The target is a DUF6894 domain-containing protein from the Rhizobium/Agrobacterium group, possibly just one domain of it.

Target sequence: MSSFQFRFWDRDGAVATDEIYEFRDLFAAVDEAKLVLAEMVLDGIPAKSGDVMAVEVVNADGVIAAKVGLTLSVDYPSA

The binder is a nanobody that starts as: QVQLQESGGGLVQPGGSLRLSCAASGTTDSVKPRGWYRQAPGKERELVASITKRGFRFYAESVEGRFTISRDNVKNTLYLQMNSLKPEDTAMYYCRDSRYGSWGQGTQVTVSS

Folding the sequences together gives this model.
Amino acid sequence: MSSFQFRFWDRDGAVATDEIYEFRDLFAAVDEAKLVLAEMVLDGIPAKSGDVMAVEVVNADGVIAAKVGLTLSVDYPSA
Amino acid sequence: QVQLQESGGGLVQPGGSLRLSCAASGTTDSVKPRGWYRQAPGKERELVASITKRGFRFYAESVEGRFTISRDNVKNTLYLQMNSLKPEDTAMYYCRDSRYGSWGQGTQVTVSS
Repeated sequence: MSSFQFRFWDRDGAVATDEIYEFRDLFAAVDEAKLVLAEMVLDGIPAKSGDVMAVEVVNADGVIAAKVGLTLSVDYPSA
Repeated sequence: QVQLQESGGGLVQPGGSLRLSCAASGTTDSVKPRGWYRQAPGKERELVASITKRGFRFYAESVEGRFTISRDNVKNTLYLQMNSLKPEDTAMYYCRDSRYGSWGQGTQVTVSS
């Protein structure tokens, strides 16, 4: 079992979990971070074309062990 | 259709406490990850706290350790317990539902120094 904290980032700021959570391994924490990112996007966190949104998986030593990112793009082709 | 109603704001002295509520009417599926936001006069609206449906709680650094977000799924109500309030916490506080991207009318929190 390994301990991780999540931090959400976008261009307007950052928020982080107030607790540390245990997962079987880093890959399990990354899988959860994917779900967290999806929920934060659906919660209406601002996402303009070109914006990057990310969840950082931070280990017990305060080191970023993984970053799960998403870039929004909107294209209006001439047709 | 989900409708949001913020309440619990008021005038408090520094160091005081307030508990904000955001009542959501409609299906419980609309009480997905929601955040508390605030906007002070002349400033941009900022995310203060968020809770995911799996129960992860996120806070801005400026409020961490002082504010606590929670949700009552039976009442479809989101809460923000605000302790150790400071003048810089003075703002209009809003909750938001991701389905609409719309804001409620907000509840004013004023911390007088």

The site spans the target's strands and a helix. The strands contribute F6, F8, V15, A16 and Y21, with T17, D18 and E19 in a loop, while the helix mixes hydrophobic L35, V36, M40 and L42 with acidic E32, E39 and D43. Numbering is sequential along each chain, with no antibody scheme. Every structure and binding outcome here comes from prediction, and none has been measured.

The starting nanobody, our initial lead, binds in the model mostly through CDR2. Its F56 and F58 lie between the target's strands and helix, and the backbones of its R57 and Y59 hydrogen-bond to those of target D18 and A16.

We begin with R54->L, F58->L and Y59->N in CDR2 and R96->S in CDR3, and predicted binding moves downward. The pose shifts. Binder L54 cannot keep the salt bridge to target E32, and N59 loses the backbone pairing with target A16. Where binder F58 spread across target F6, F8, V15, A16, T17 and V36, leucine reaches only F8 and M40. Any of these losses could matter.

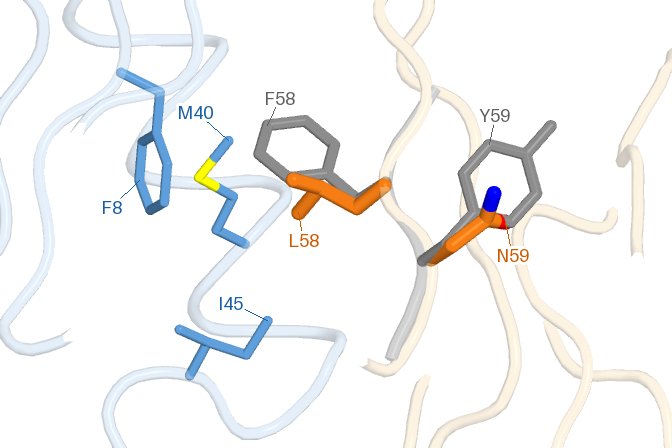
F58->L and Y59->N near target F8, M40 and I45, with the old binder laid onto the new pose, old side chains gray, new ones orange and target residues blue. Only one of the repeated predictions is pictured each time, with dashes for its possible hydrogen bonds; the text follows the consensus of the predictions, so the two can differ.

For the CDR2 mutant F56->I, R57->K, Y59->R, predicted affinity rises. Binder I56 still rests against target F6, Y21 and E32. K57 trades a backbone bond with target D18 for one to Y21 and forms a salt bridge with target E19. R59 keeps the backbone pairing with target A16 and adds a salt bridge to D18. Matching this acidic loop with positive charge is a plausible source of the gain, though no swap is isolated. All three carry forward.

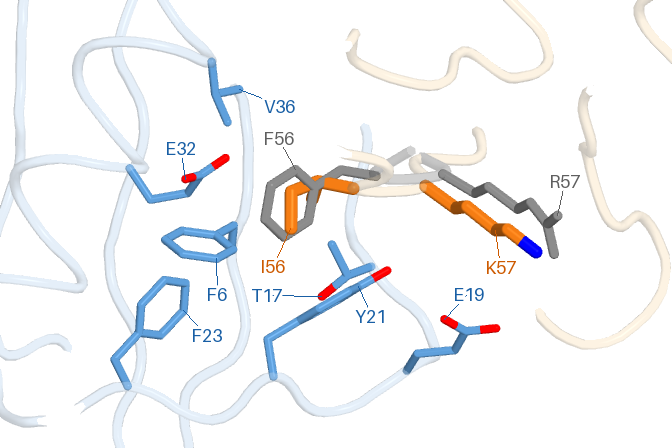
F56->I and R57->K beside target F6, E19, Y21 and E32.

With R54->F, F58->S and R59->F, the computed call is far worse than the current lead. No reliable pose emerges, so we can reason only from what is removed: the arginines that paired with target E32 and D18, and the ring bridging strands and helix, whose space serine cannot fill.

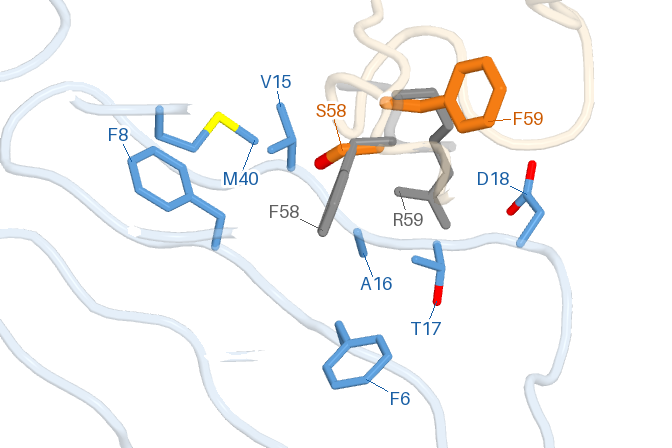
F58->S and R59->F, laid onto the earlier pose, near target F6, V15, D18 and M40.

Combining K32->S and R34->Q in CDR1 with I56->L and R59->Y gives an unfavorable prediction. Binder position 32 makes no lasting contact either way, and L56 has the same neighbors as isoleucine. Q34, however, loses the current lead's salt bridge to target E39, and Y59 loses the one to target D18. Poorer charge matching probably contributes, despite new contacts with target F8.

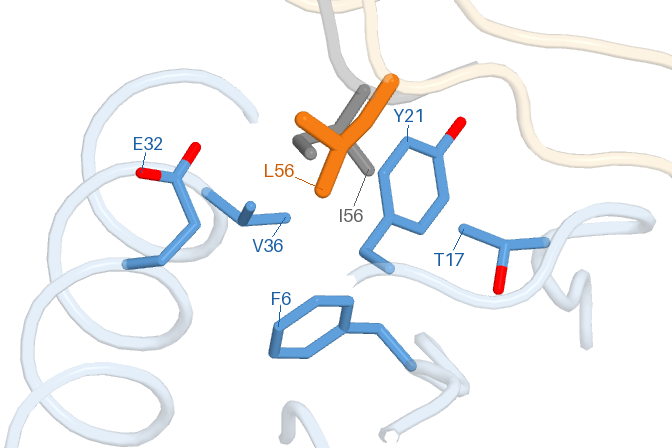
I56->L among target F6, Y21 and E32.

Swapping I56->V, F58->D and R96->Y sends predicted binding sharply downward. The model cannot place the nanobody with confidence. Aspartate at binder 58 would bury a charge beside target F6, V36 and M40, which is usually costly, although the smaller valine and the loss of the arginine that bonded to target D43 may also count.

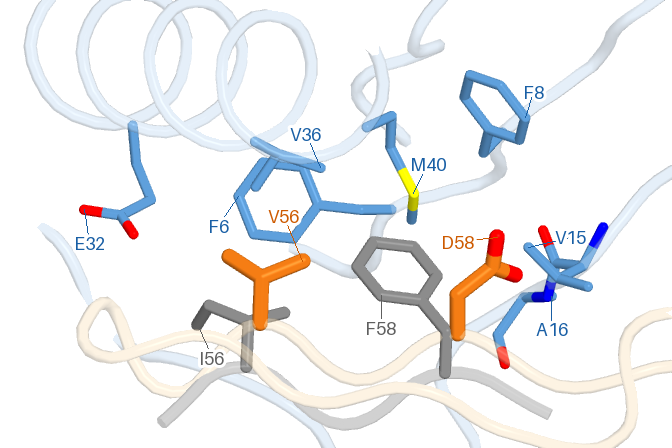
F58->D and I56->V, laid onto the earlier pose, near target F6, E32, V36 and M40.

For I56->L, R59->L and the CDR3 swap S98->D, expected affinity falls. Binder L56 again preserves its contacts. L59 holds the backbone pairing with target A16 but gives up the salt bridge to D18. Binder S98 hydrogen-bonded to target D43, whereas aspartate only grazes it, as one might expect of two carboxylates.

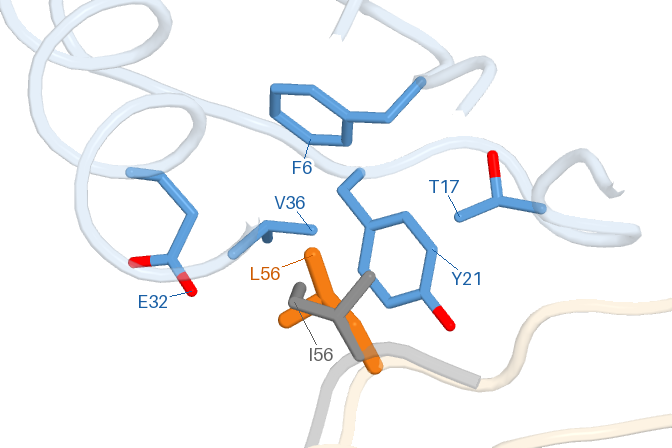
I56->L with target F6, T17, Y21, E32 and V36.

The mutant G55->V, I56->V, F58->L, R59->I is predicted to be far worse. It has no trustworthy pose from which to read contacts. The swaps shrink binder 56 and 58, remove the charge facing target D18, and put a branched residue in place of a flexible glycine. Hydrophobic character alone seems insufficient for this stretch of CDR2.

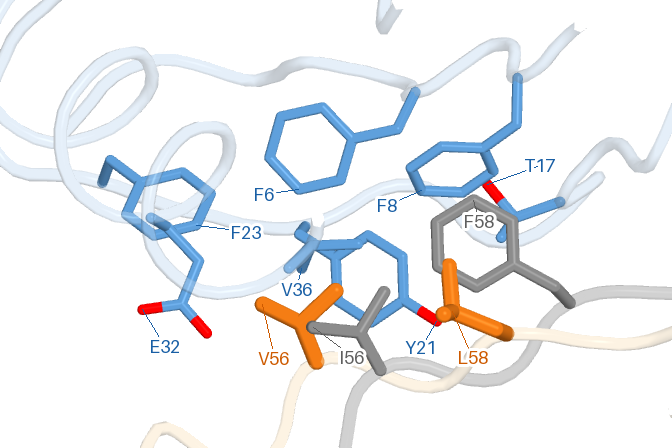
F58->L and I56->V near target F6, F8, Y21 and V36.

When R34->Y, K57->L, F58->L and S98->R are modelled together, the call is strongly unfavorable. Binder Y34 and L57 lose salt bridges to target E39 and E19, and L58 once more touches just target F8 and M40. New salt bridges do form, from binder R98 to target E39 and D43 and from binder R59 to target E19. They apparently cannot make up for the losses, among which I suspect the ring matters most.

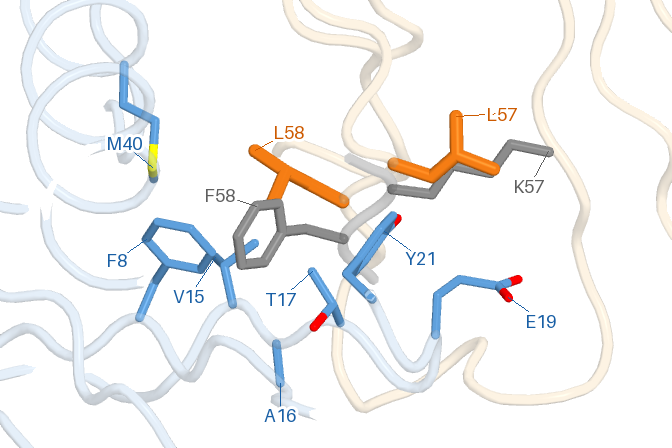
F58->L and K57->L beside target F8, E19, Y21 and M40.

With R34->Y, F58->D, R96->Y and S98->D, computed binding heads steeply downward. Again there is no dependable pose. Removing two arginines and adding two aspartates should suit an acidic surface poorly, particularly when one aspartate replaces the binder's central aromatic residue.

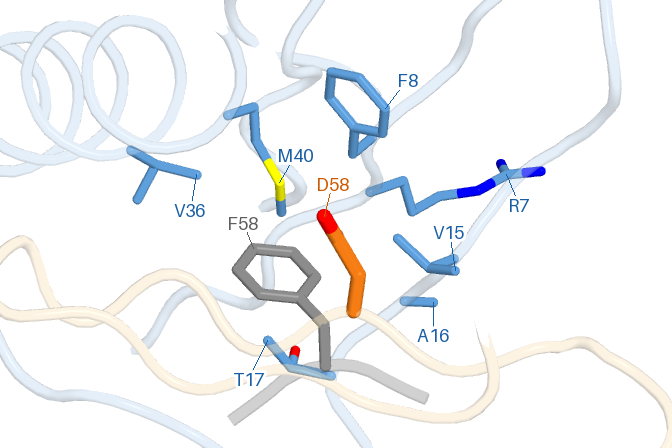
F58->D, laid onto the earlier pose, among target F8, V15, V36 and M40.

For the CDR2 mutant T52->W, K53->T, G55->D, R59->P, predicted affinity falls a long way. Yet contacts spread: W52 extends beyond target V36 and E39 to M40 and D43, T53 meets target L35 and V36, and D55 makes a backbone bond to target Y21. Proline, though, has no amide hydrogen, and binder 59 loses both its backbone pairing with target A16 and its salt bridge to D18. Those losses, or strain in the loop, may outweigh the added surface.

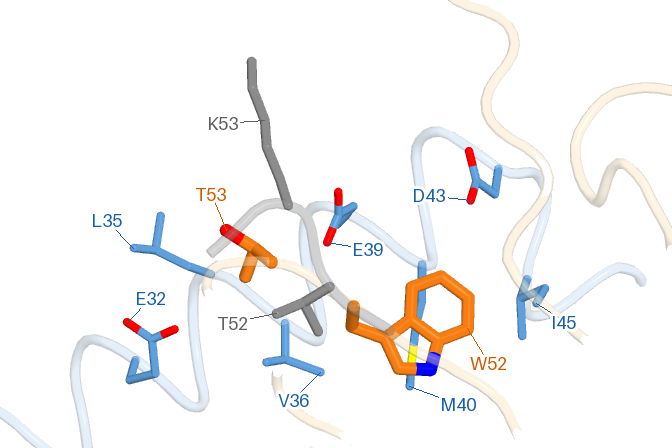
T52->W and K53->T against target L35, V36, E39, M40 and D43.

For S50->N, K53->S and R54->H in CDR2 with R99->F in CDR3, the computed call is better. Binder N50 settles against target M40, which serine hardly reached. S53 keeps the backbone bond to target E39 and adds one from its side chain. H54 replaces the salt bridge to target E32 with a hydrogen bond and stays against L35, while binder F99 makes no stable contact. A closer fit along the helix may explain the gain, and all four swaps join the current lead.

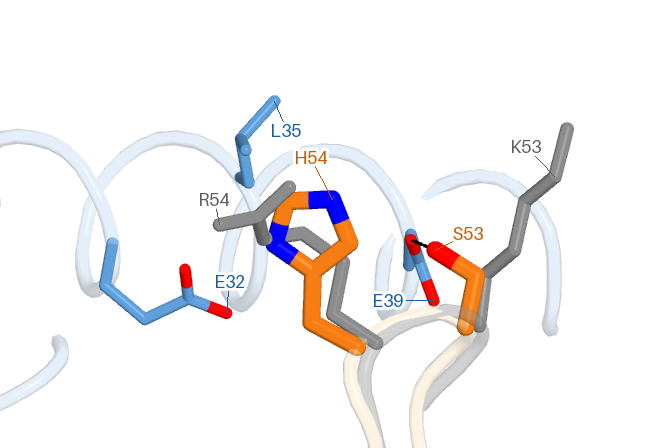
R54->H and K53->S facing target E32, L35 and E39.

The prediction for G55->I, K57->N, R96->Q and S98->K is strongly unfavorable. No convincing pose is found, even with binder F58 intact. The side chains that engaged target E19 and the backbone of target D43 are replaced, and isoleucine may resist a loop conformation that glycine allows.

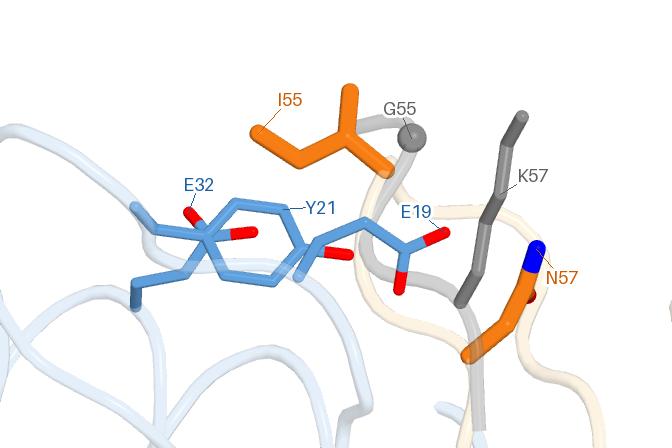
K57->N and G55->I near target E19, Y21 and E32.

T52->E with S53->Y moves predicted binding downward. Binder T52 only brushed the helix. Glutamate presses against target V36 and E39 but brings its negative charge close to target E39 and D43. Binder Y53 keeps the backbone bond to target E39 and loses serine's side-chain bond, so either swap could be responsible.

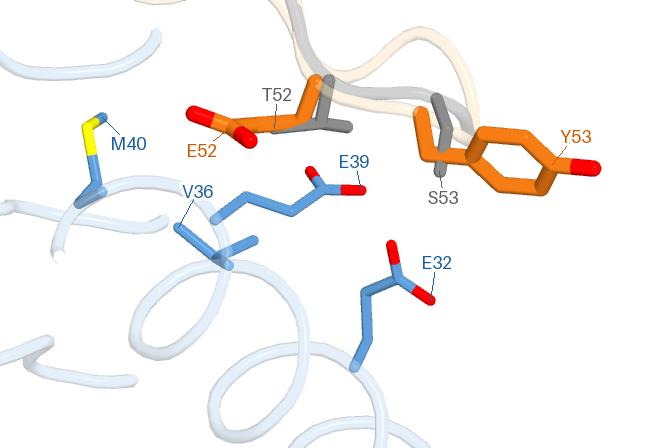
T52->E and S53->Y beside target E32, V36 and E39.

For T52->I with R96->F, expected affinity stays about level. Binder I52 leans on target V36 and E39 without adding charge, and F96 lies against target D43 instead of bonding to its backbone. Framework Y37 and L47 pick up target I45, and binder S53 switches its side-chain bond to target E32. Gains and losses seem to cancel, and neither swap is kept.

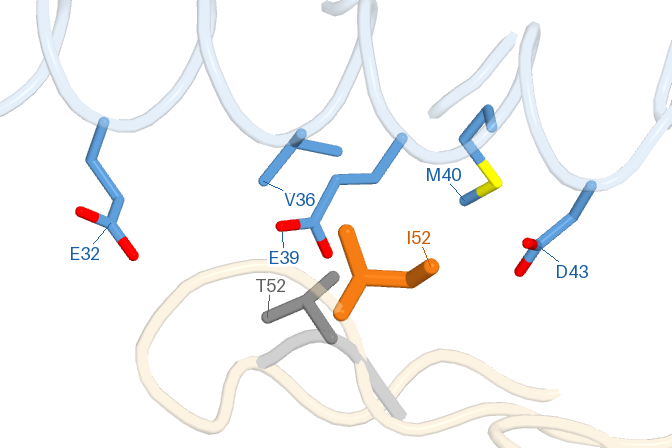
T52->I near target V36, E39 and M40.

The CDR1 pair S30->P and R34->M is predicted to be better. Neither new residue holds a contact with the target, and R34 had by now only a glancing one with target E39, so direct contacts do not explain this. Elsewhere, binder P33 meets target E39, R96 exchanges its bond to the backbone of target D43 for a salt bridge, and F58 slips off target F8. Proline might stiffen the loop, but that is conjecture. Both swaps carry forward.

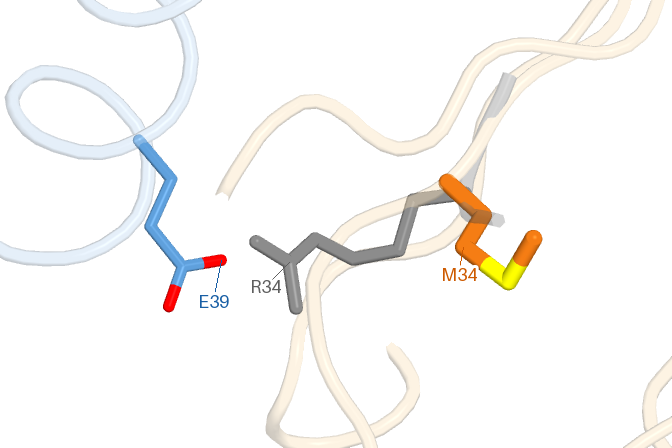
R34->M and target E39.

Modelling T52->L, G55->Q and I56->L gives an unfavorable call. Binder L52 gains contact with target V36 and E39, Q55 skims target Y21 as glycine did, and L56 keeps isoleucine's partners. Binder N50 does lose target M40, but otherwise the contacts offer little explanation.

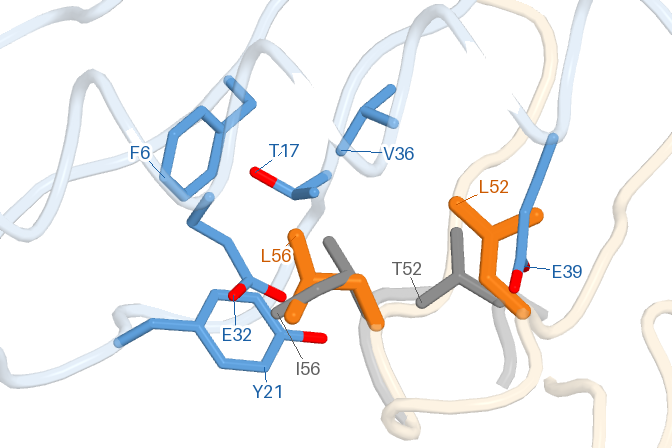
I56->L and T52->L among target F6, Y21, V36 and E39.

The best design overall therefore carries S30->P, R34->M, S50->N, K53->S, R54->H, F56->I, R57->K, Y59->R and R99->F. It is predicted to bind far better than the start, with a confidently modelled interface.

Its sequence is: QVQLQESGGGLVQPGGSLRLSCAASGTTDPVKPMGWYRQAPGKERELVANITSHGIKFRAESVEGRFTISRDNVKNTLYLQMNSLKPEDTAMYYCRDSFYGSWGQGTQVTVSS

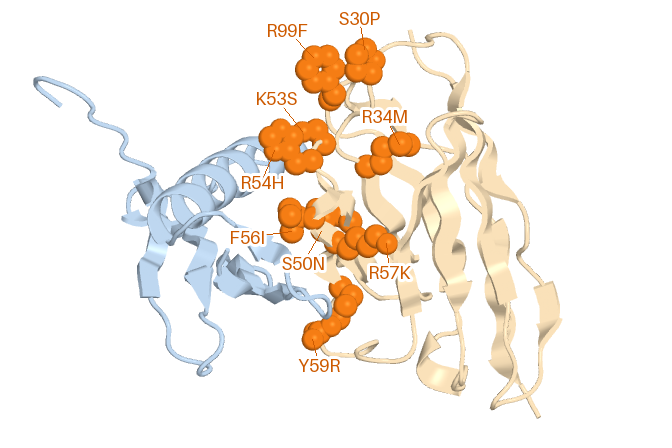
The final complex, with the target pale blue, the binder pale orange and side chains that differ from the start as orange spheres.

The predictions favor a CDR2 with a hydrophobic center and polar or basic edges. At the center, binder F58 spans the target's strands and helix, and I56 sits against target F6 and Y21. Around them, binder K57 and R59 pair with target E19 and D18, and the backbone at 59 bonds to target A16. Along the helix, modest polar side chains do well as a group: binder N50 at target M40, S53 at target E39 and H54 at target E32. Binder Y37, R96 and S98 all engage target D43, while P30 and M34 together appear to help indirectly.

The predictions disfavor every mutant that replaces binder F58 or G55, turns I56 into leucine or valine, or removes K57 or R59, though these swaps always come with others. They also argue against proline at binder 59 and acids at 52, 58 or 98. Extra bulk at binder 52 adds contact without any predicted gain in the combinations tried, so the better prospect is to preserve the aromatic center and backbone pairing while giving the target's carboxylates suitable partners.